A binder at this site on a BolA-family transcriptional regulator from Pseudomonadota faced a mixed chemical problem. A helix and its adjoining loop placed leucines, which favor burial, beside a serine, a glutamine and an arginine, which need polar partners if water is displaced. The structures and effects described here were computed, and none was measured by experiment.

Target sequence: MMEPSEVERLITDGLQVENISVAGDGQHFEARIVSPEFADKSPLQRQRLVNAVLKEHFDSGRLHALAMQTLTPEEAARQDT

Starting nanobody: QVQLVQSGGGLVQAGGSLRLSCAASVRLFSIDITGWYRQAPGKQRELVADIDRDGLTYYADSGKGRFTISRDNAKNTVYLQMNRLKPEDTAVYYCHALILRPRPGEAWGQGTQVTVSS

In silico complex, binder last:
């Protein structure tokens, strides 16, 4: 069973992250991820990038589901208005 | 390095259809995301559609409902079916492949002109 803080740590270890928050119940997680690495990437590309960082944990079944909002710093700034 | 060879472009009247093809030098299974971008004169290159290894697709609004991306793993080829073409679809279309891990990489096709006349 994974804690939200462990999911957060795995993402920040494998991806350049400006801001992140993760919530979840140990199997199903929801994340908001702000990263400059998402620039010029489609929503599908962004999702695959995060999933690639977490591949081992999806493959092992420790991580079952992750719903994600993937934003560039510019997109996150606009959202805050 | 991944090489992408494109075919299928050309001149077509408005309302017509074209199918673009993009053959990869490696198994499509080895590529995380394949897709299509286009660039019209004086504009920035824009995503049209992409597809991942599992078959999940994304379509930009400009072609949604008219364009279909698909792939044939046996032929290592990705297709963009473009229906009900409009003059504003006129652009150079580029095939794109993205590999995210273990080593990031991307490849672009040579580009193919699509011209839609009224």
């Amino acid at each position: 069973m994974m804690e939200p803080s462990e999911v957060e740590r795995l993402i920040t270890d494998g991806l350049q992250v400006e801001n992140i928050s993760v919530a979840g119940d140990g199997q199903h997680f929801e994340a908001r991820i702000v990263s400059p690495e998402f620039a010029d990437k489609s929503p599908l590309q962004r999702q695959r990038l995060v999933n690639a960082v977490l591949k081992e944990h999806f493959d092992s079944g420790r991580l079952h589901a992750l719903a994600m909002q993937t934003l560039t710093p510019e997109e996150a700034a606009r959202q805050d208005t | 390095q991944v090489q992408l060879v494109q075919s299928g472009g050309g001149l077509v009247q408005a309302g017509g259809s074209l199918r673009l093809s993009c053959a990869a030098s490696v198994r499509l299974f080895s590529i995380d995301i394949t897709g299509w971008y286009r660039q019209a004169p004086g504009k920035q290159r824009e995503l049209v559609a992409d597809i991942d290894r599992d078959g999940l697709t994304y379509y930009a609004d400009s072609g949604k409902g008219r364009f279909t991306i698909s792939r044939d793993n046996a032929k290592n080829t990705v297709y963009l079916q473009m229906n009900r073409l409009k003059p504003e679809d006129t652009a150079v279309y580029y095939c794109h492949a993205l590999i995210l891990r273990p080593r990031p990489g991307e490849a672009w096709g040579q580009g193919t002109q699509v011209t839609v006349s009224s």

Residues were numbered sequentially along each chain, without an antibody numbering scheme. Every edit was made in the nanobody and judged against the reference, the best design up to that round.

## Round 1: position 101

The predicted effect of Arg101→Gln on affinity was detrimental. In CDR3, the arginine had hydrogen-bonded to the backbone of target Gly14 and packed against target Ala52. Shorter, neutral glutamine might not have reached as far, but the variant gave no reliable pose in which to check.

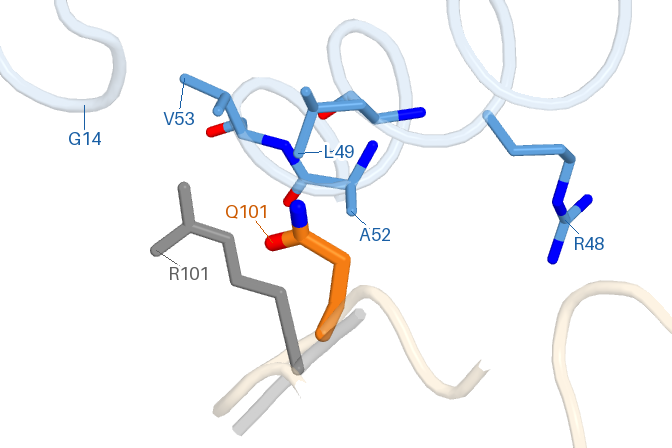
Arg101→Gln on the reference pose near target Gly14 and Ala52, with the old side chain gray, the new one orange and target residues blue. Each close-up shows one of several predicted models, with close polar atoms joined by dashes; a bond that most other predictions lack is treated as absent in the text.

## Round 2: position 33

Binding-wise, the Ile33→Tyr variant was predicted to be impaired. This CDR1 isoleucine had rested against target Leu44, Gln45 and Arg48. The variant could not be placed with confidence, perhaps because that niche suited isoleucine's shape better than a large ring.

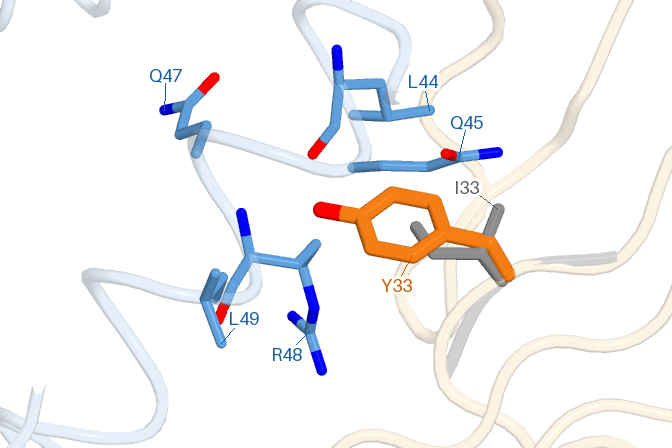
Ile33→Tyr on the reference pose, with target Leu44, Gln45 and Arg48.

## Round 3: position 105

With Gly105→His present, the binder's hold was expected to tighten, and this variant became the reference. Neither residue touched the target steadily. Elsewhere, framework Tyr37 gained packing against target Asp40, and binder Arg53 no longer lay close to the like charge of target Arg48. Replacing a flexible glycine may have acted indirectly through the shape of CDR3.

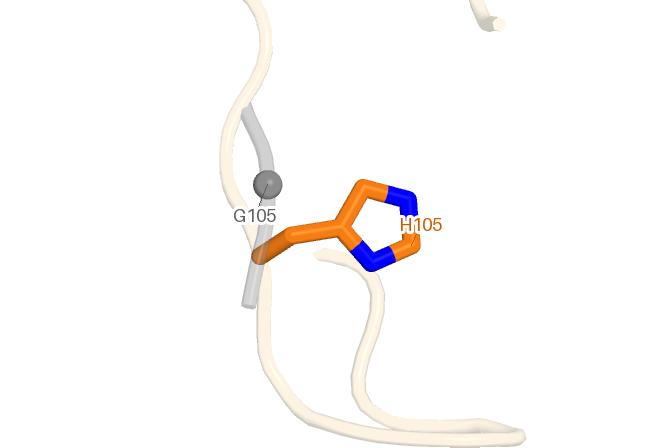
Gly105→His, with no target residue near enough to draw.

## Round 4: position 33

For Ile33→Val, the computed effect on affinity was unfavorable, and no dependable pose emerged. Valine is one carbon smaller and, in this background, may have filled the space against target Leu44, Gln45 and Arg48 less well.

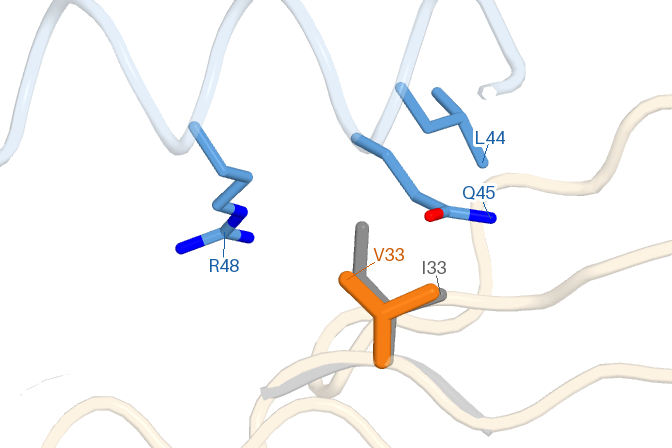
Ile33→Val on the reference pose, with target Leu44, Gln45 and Arg48.

## Round 5: position 53

The Arg53→Lys variant was modelled as severely impaired in binding and could not be positioned reliably. This CDR2 arginine had no steady target contact in the reference, and lysine preserved its charge, so the contacts did not explain the loss.

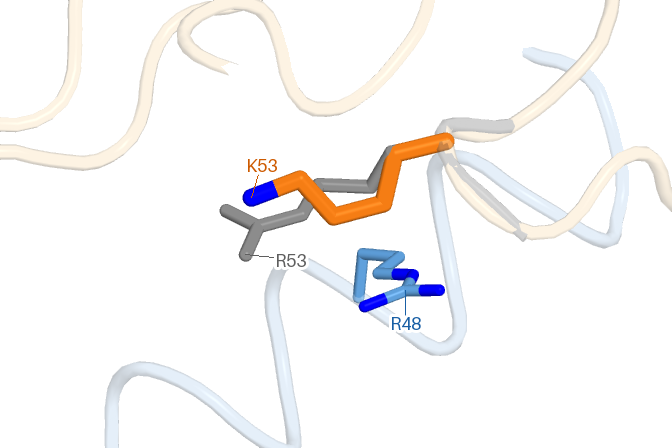
Arg53→Lys on the reference pose, with target Arg48.

## Round 6: position 56

Given Leu56→Ile, the hold was predicted to loosen greatly. The CDR2 leucine had packed against target Leu44, whereas the variant's placement was uncertain. Isoleucine is similarly hydrophobic, so its branching next to the backbone was a possible cause.

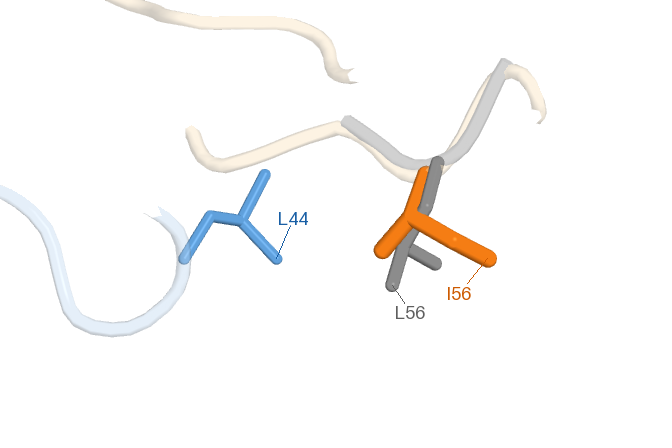
Leu56→Ile on the reference pose, with target Leu44.

## Round 7: positions 33, 34 and 56

From Ile33→Val/Thr34→Val/Leu56→Ser, little effect on affinity was expected, and the reference was retained. Val33 kept all of isoleucine's partners, position 34 still lacked steady contact, and Ser56 only grazed target Leu44. Binder His96 gained a hydrogen bond to target Gln45 while Asp50 lost its own. Binder Tyr58 lost its packing on target Ser42, and Arg53 again approached target Arg48. Val33 was therefore tolerable in this combination, although not alone.

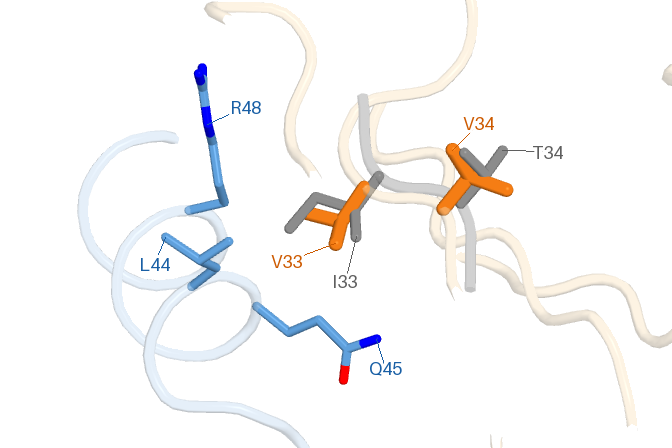
Ile33→Val/Thr34→Val, with target Leu44, Gln45 and Arg48.

## Round 8: positions 57, 58 and 96

In binding, the Thr57→Ile/Tyr58→Arg/His96→Asn variant was predicted to be much poorer, with no trustworthy pose. Tyr58 had covered target Ser42, Pro43 and Leu44, while Thr57 and His96 had merely brushed target Leu44 and Gln45, respectively. Losing the broad aromatic face was a plausible cause, but the edits were not separated.

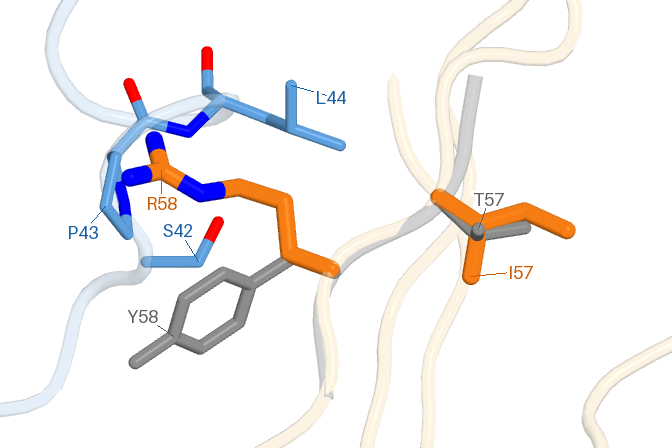
Thr57→Ile/Tyr58→Arg on the reference pose, with target Ser42, Pro43 and Leu44.

## Round 9: positions 29, 53 and 56

With Phe29→Ser/Arg53→Lys/Leu56→Lys in place, the modelled hold tightened, and all three edits were carried forward. Position 29 made no steady contact either way, and Lys53 lightly touched target Arg48. Lys56 packed against target Leu44 as leucine had, presumably through its hydrocarbon stem. These small changes did not account for the gain. Since Arg53→Lys alone had fared very poorly, its effect appeared to depend on context.

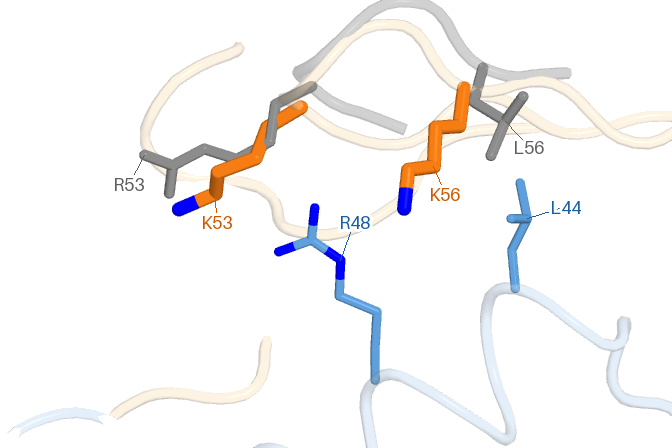
Arg53→Lys/Leu56→Lys, with target Leu44 and Arg48.

## Round 10: positions 56 and 101

The expected effect of Lys56→Ser/Arg101→Asp on affinity was beneficial, and the pair entered the reference. Ser56 gave up most of the contact with target Leu44. Arg101 had by then lost its steady contacts, and aspartate made none. Removing two positive charges and adding a negative one may have suited a site bearing Lys41 and Arg48, though neither edit could be credited alone.

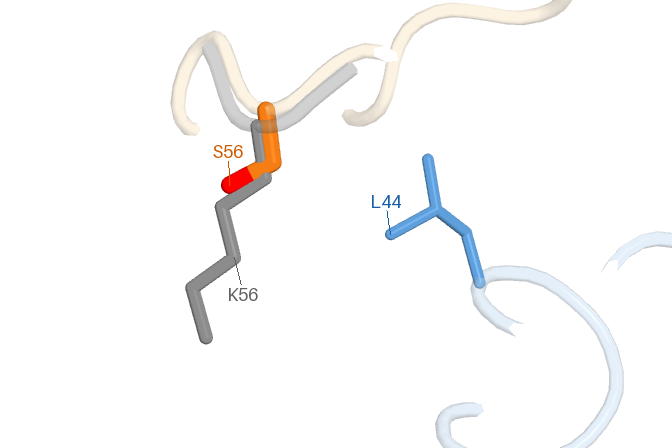
Lys56→Ser, with target Leu44.

## Round 11: positions 57, 58 and 106

The Thr57→Ile/Tyr58→Asn/Glu106→Tyr variant was computed to bind far less well, and its pose was unresolved. Tyr58 had again lain across target Ser42, Pro43 and Leu44, a surface that asparagine would struggle to cover. Thr57 had only skimmed target Leu44, and Glu106 target Lys41. As in round 8, Tyr58 was lost together with Thr57→Ile, so either could have contributed.

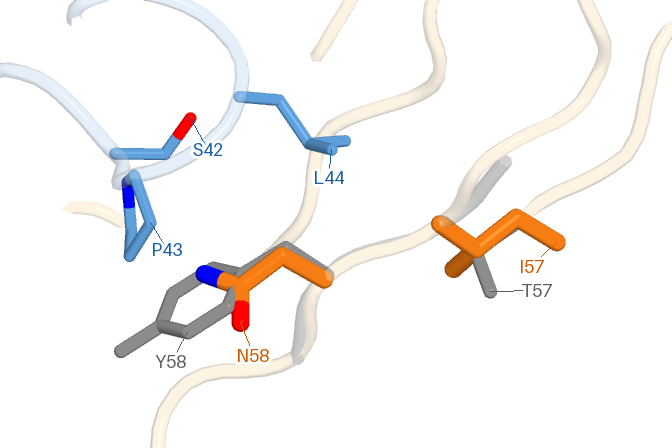
Thr57→Ile/Tyr58→Asn on the reference pose, with target Ser42, Pro43 and Leu44.

## Round 12: position 34

With Thr34→Val present, the hold was expected to stay about the same, and the edit was not kept. Exchanging a hydroxyl for a methyl group preserved the shape of this CDR1 residue, and neither version engaged the target steadily.

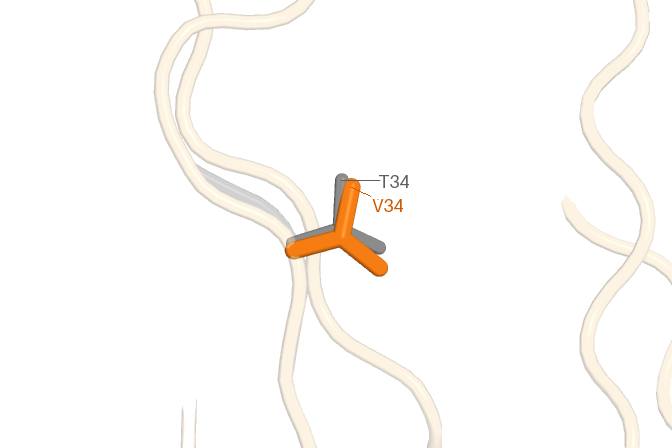
Thr34→Val, with no target residue near enough to draw.

## Round 13: position 56

For Ser56→Leu, no appreciable effect on affinity was predicted, so serine remained. Leucine restored packing against target Leu44 where serine had made only glancing contact. This suggested that the extra hydrophobic contact was worth little here.

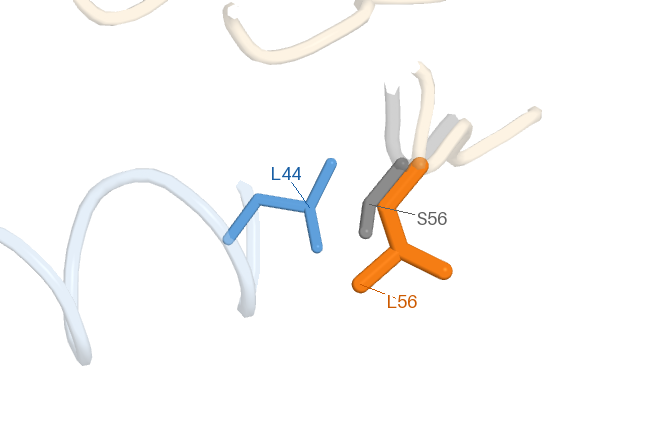
Ser56→Leu, with target Leu44.

## Round 14: position 56

Binding-wise, the Ser56→Pro variant was predicted to be improved, and it became the reference. Like serine, proline scarcely reached target Leu44. Its ring restricts the backbone and may have steadied CDR2. Together with the isoleucine and leucine results, this suggested that conformation mattered more here than hydrophobic bulk.

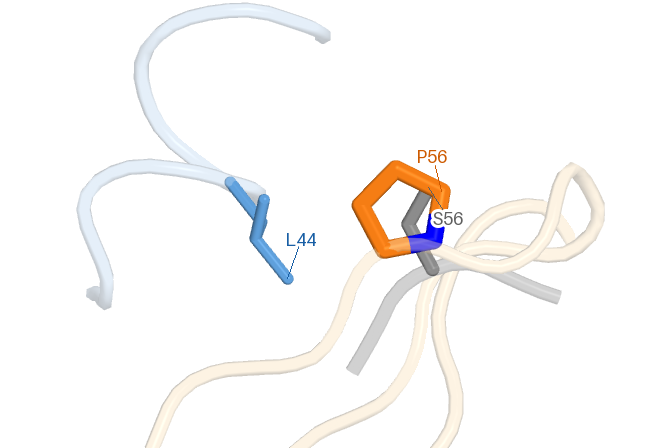
Ser56→Pro, with target Leu44.

## Round 15: position 50

Given Asp50→Phe, the computed hold loosened sharply, and no credible pose remained. The CDR2 aspartate had hydrogen-bonded to target Ser42 and Gln45. Phenylalanine could replace neither bond and probably crowded these polar groups.

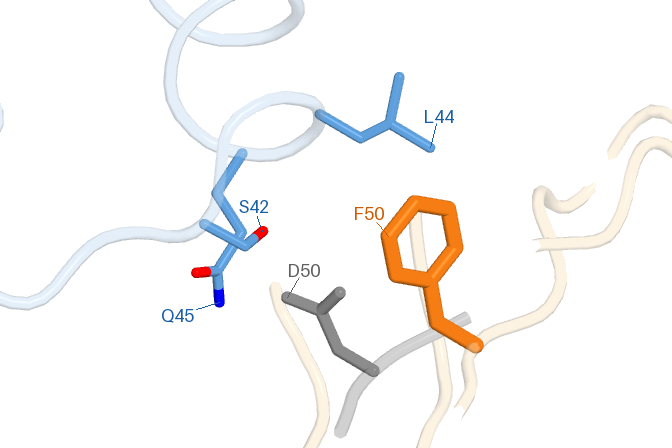
Asp50→Phe on the reference pose, with target Ser42, Leu44 and Gln45.

## Round 16: positions 33 and 104

The predicted effect of Ile33→Pro/Pro104→Val on affinity was strongly detrimental, and the variant could not be placed reliably. Ile33 had packed against target Leu44, Gln45 and Arg48, and Pro104 against target Leu49. Both edits altered a packing residue and the backbone freedom of its loop, so either may have been responsible.

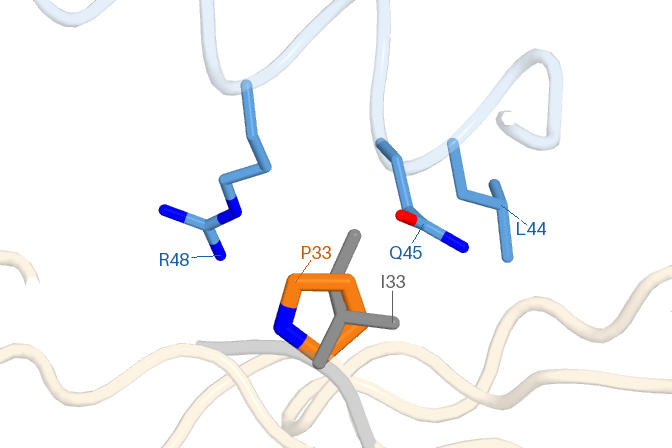
Ile33→Pro on the reference pose, with target Leu44, Gln45 and Arg48.

## The resulting design

The best design came from round 14 and carried Phe29→Ser/Arg53→Lys/Leu56→Pro/Arg101→Asp/Gly105→His. It was predicted to bind far better than the starting nanobody, although its modelled interface was only moderately confident.

Final nanobody: QVQLVQSGGGLVQAGGSLRLSCAASVRLSSIDITGWYRQAPGKQRELVADIDKDGPTYYADSGKGRFTISRDNAKNTVYLQMNRLKPEDTAVYYCHALILDPRPHEAWGQGTQVTVSS

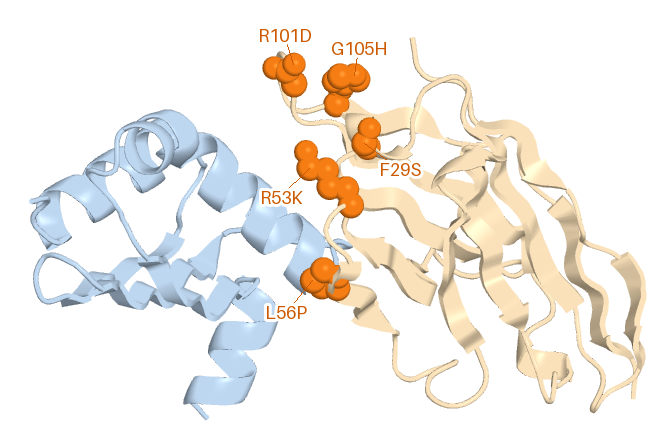
The final complex, with the target pale blue, the binder pale orange and side chains that differ from the start as orange spheres.

## What the predictions favored

The predictions favored a binder that matched each part of this mixed surface. Carboxylates at binder Asp32, Asp52 and Asp54 formed salt bridges with target Arg48, despite the like charge of nearby Lys53. Binder Asp50 hydrogen-bonded to target Ser42 and Gln45, and Tyr37 to target Gln45 and the Asp40 backbone.

Packing came from a medium-sized aliphatic residue, Ile33, against the target helix and an aromatic one, Tyr58, across target Ser42, Pro43 and Leu44. Binder Leu47, Leu98, Leu100 and Pro104 added contacts with target Ser42, Gln45, Arg48, Leu49 and Ala52. Several of these positions were never varied, so their roles rested on the modelled contacts alone.

The predictions argued against an aromatic ring at binder position 33 or 50, isoleucine at 56, and combinations that replaced Thr57 and Tyr58 or Ile33 and Pro104. They favored keeping the central contacts and adjusting the periphery, with proline at 56, histidine at 105 and less positive charge overall, while judging each edit in the context of the others.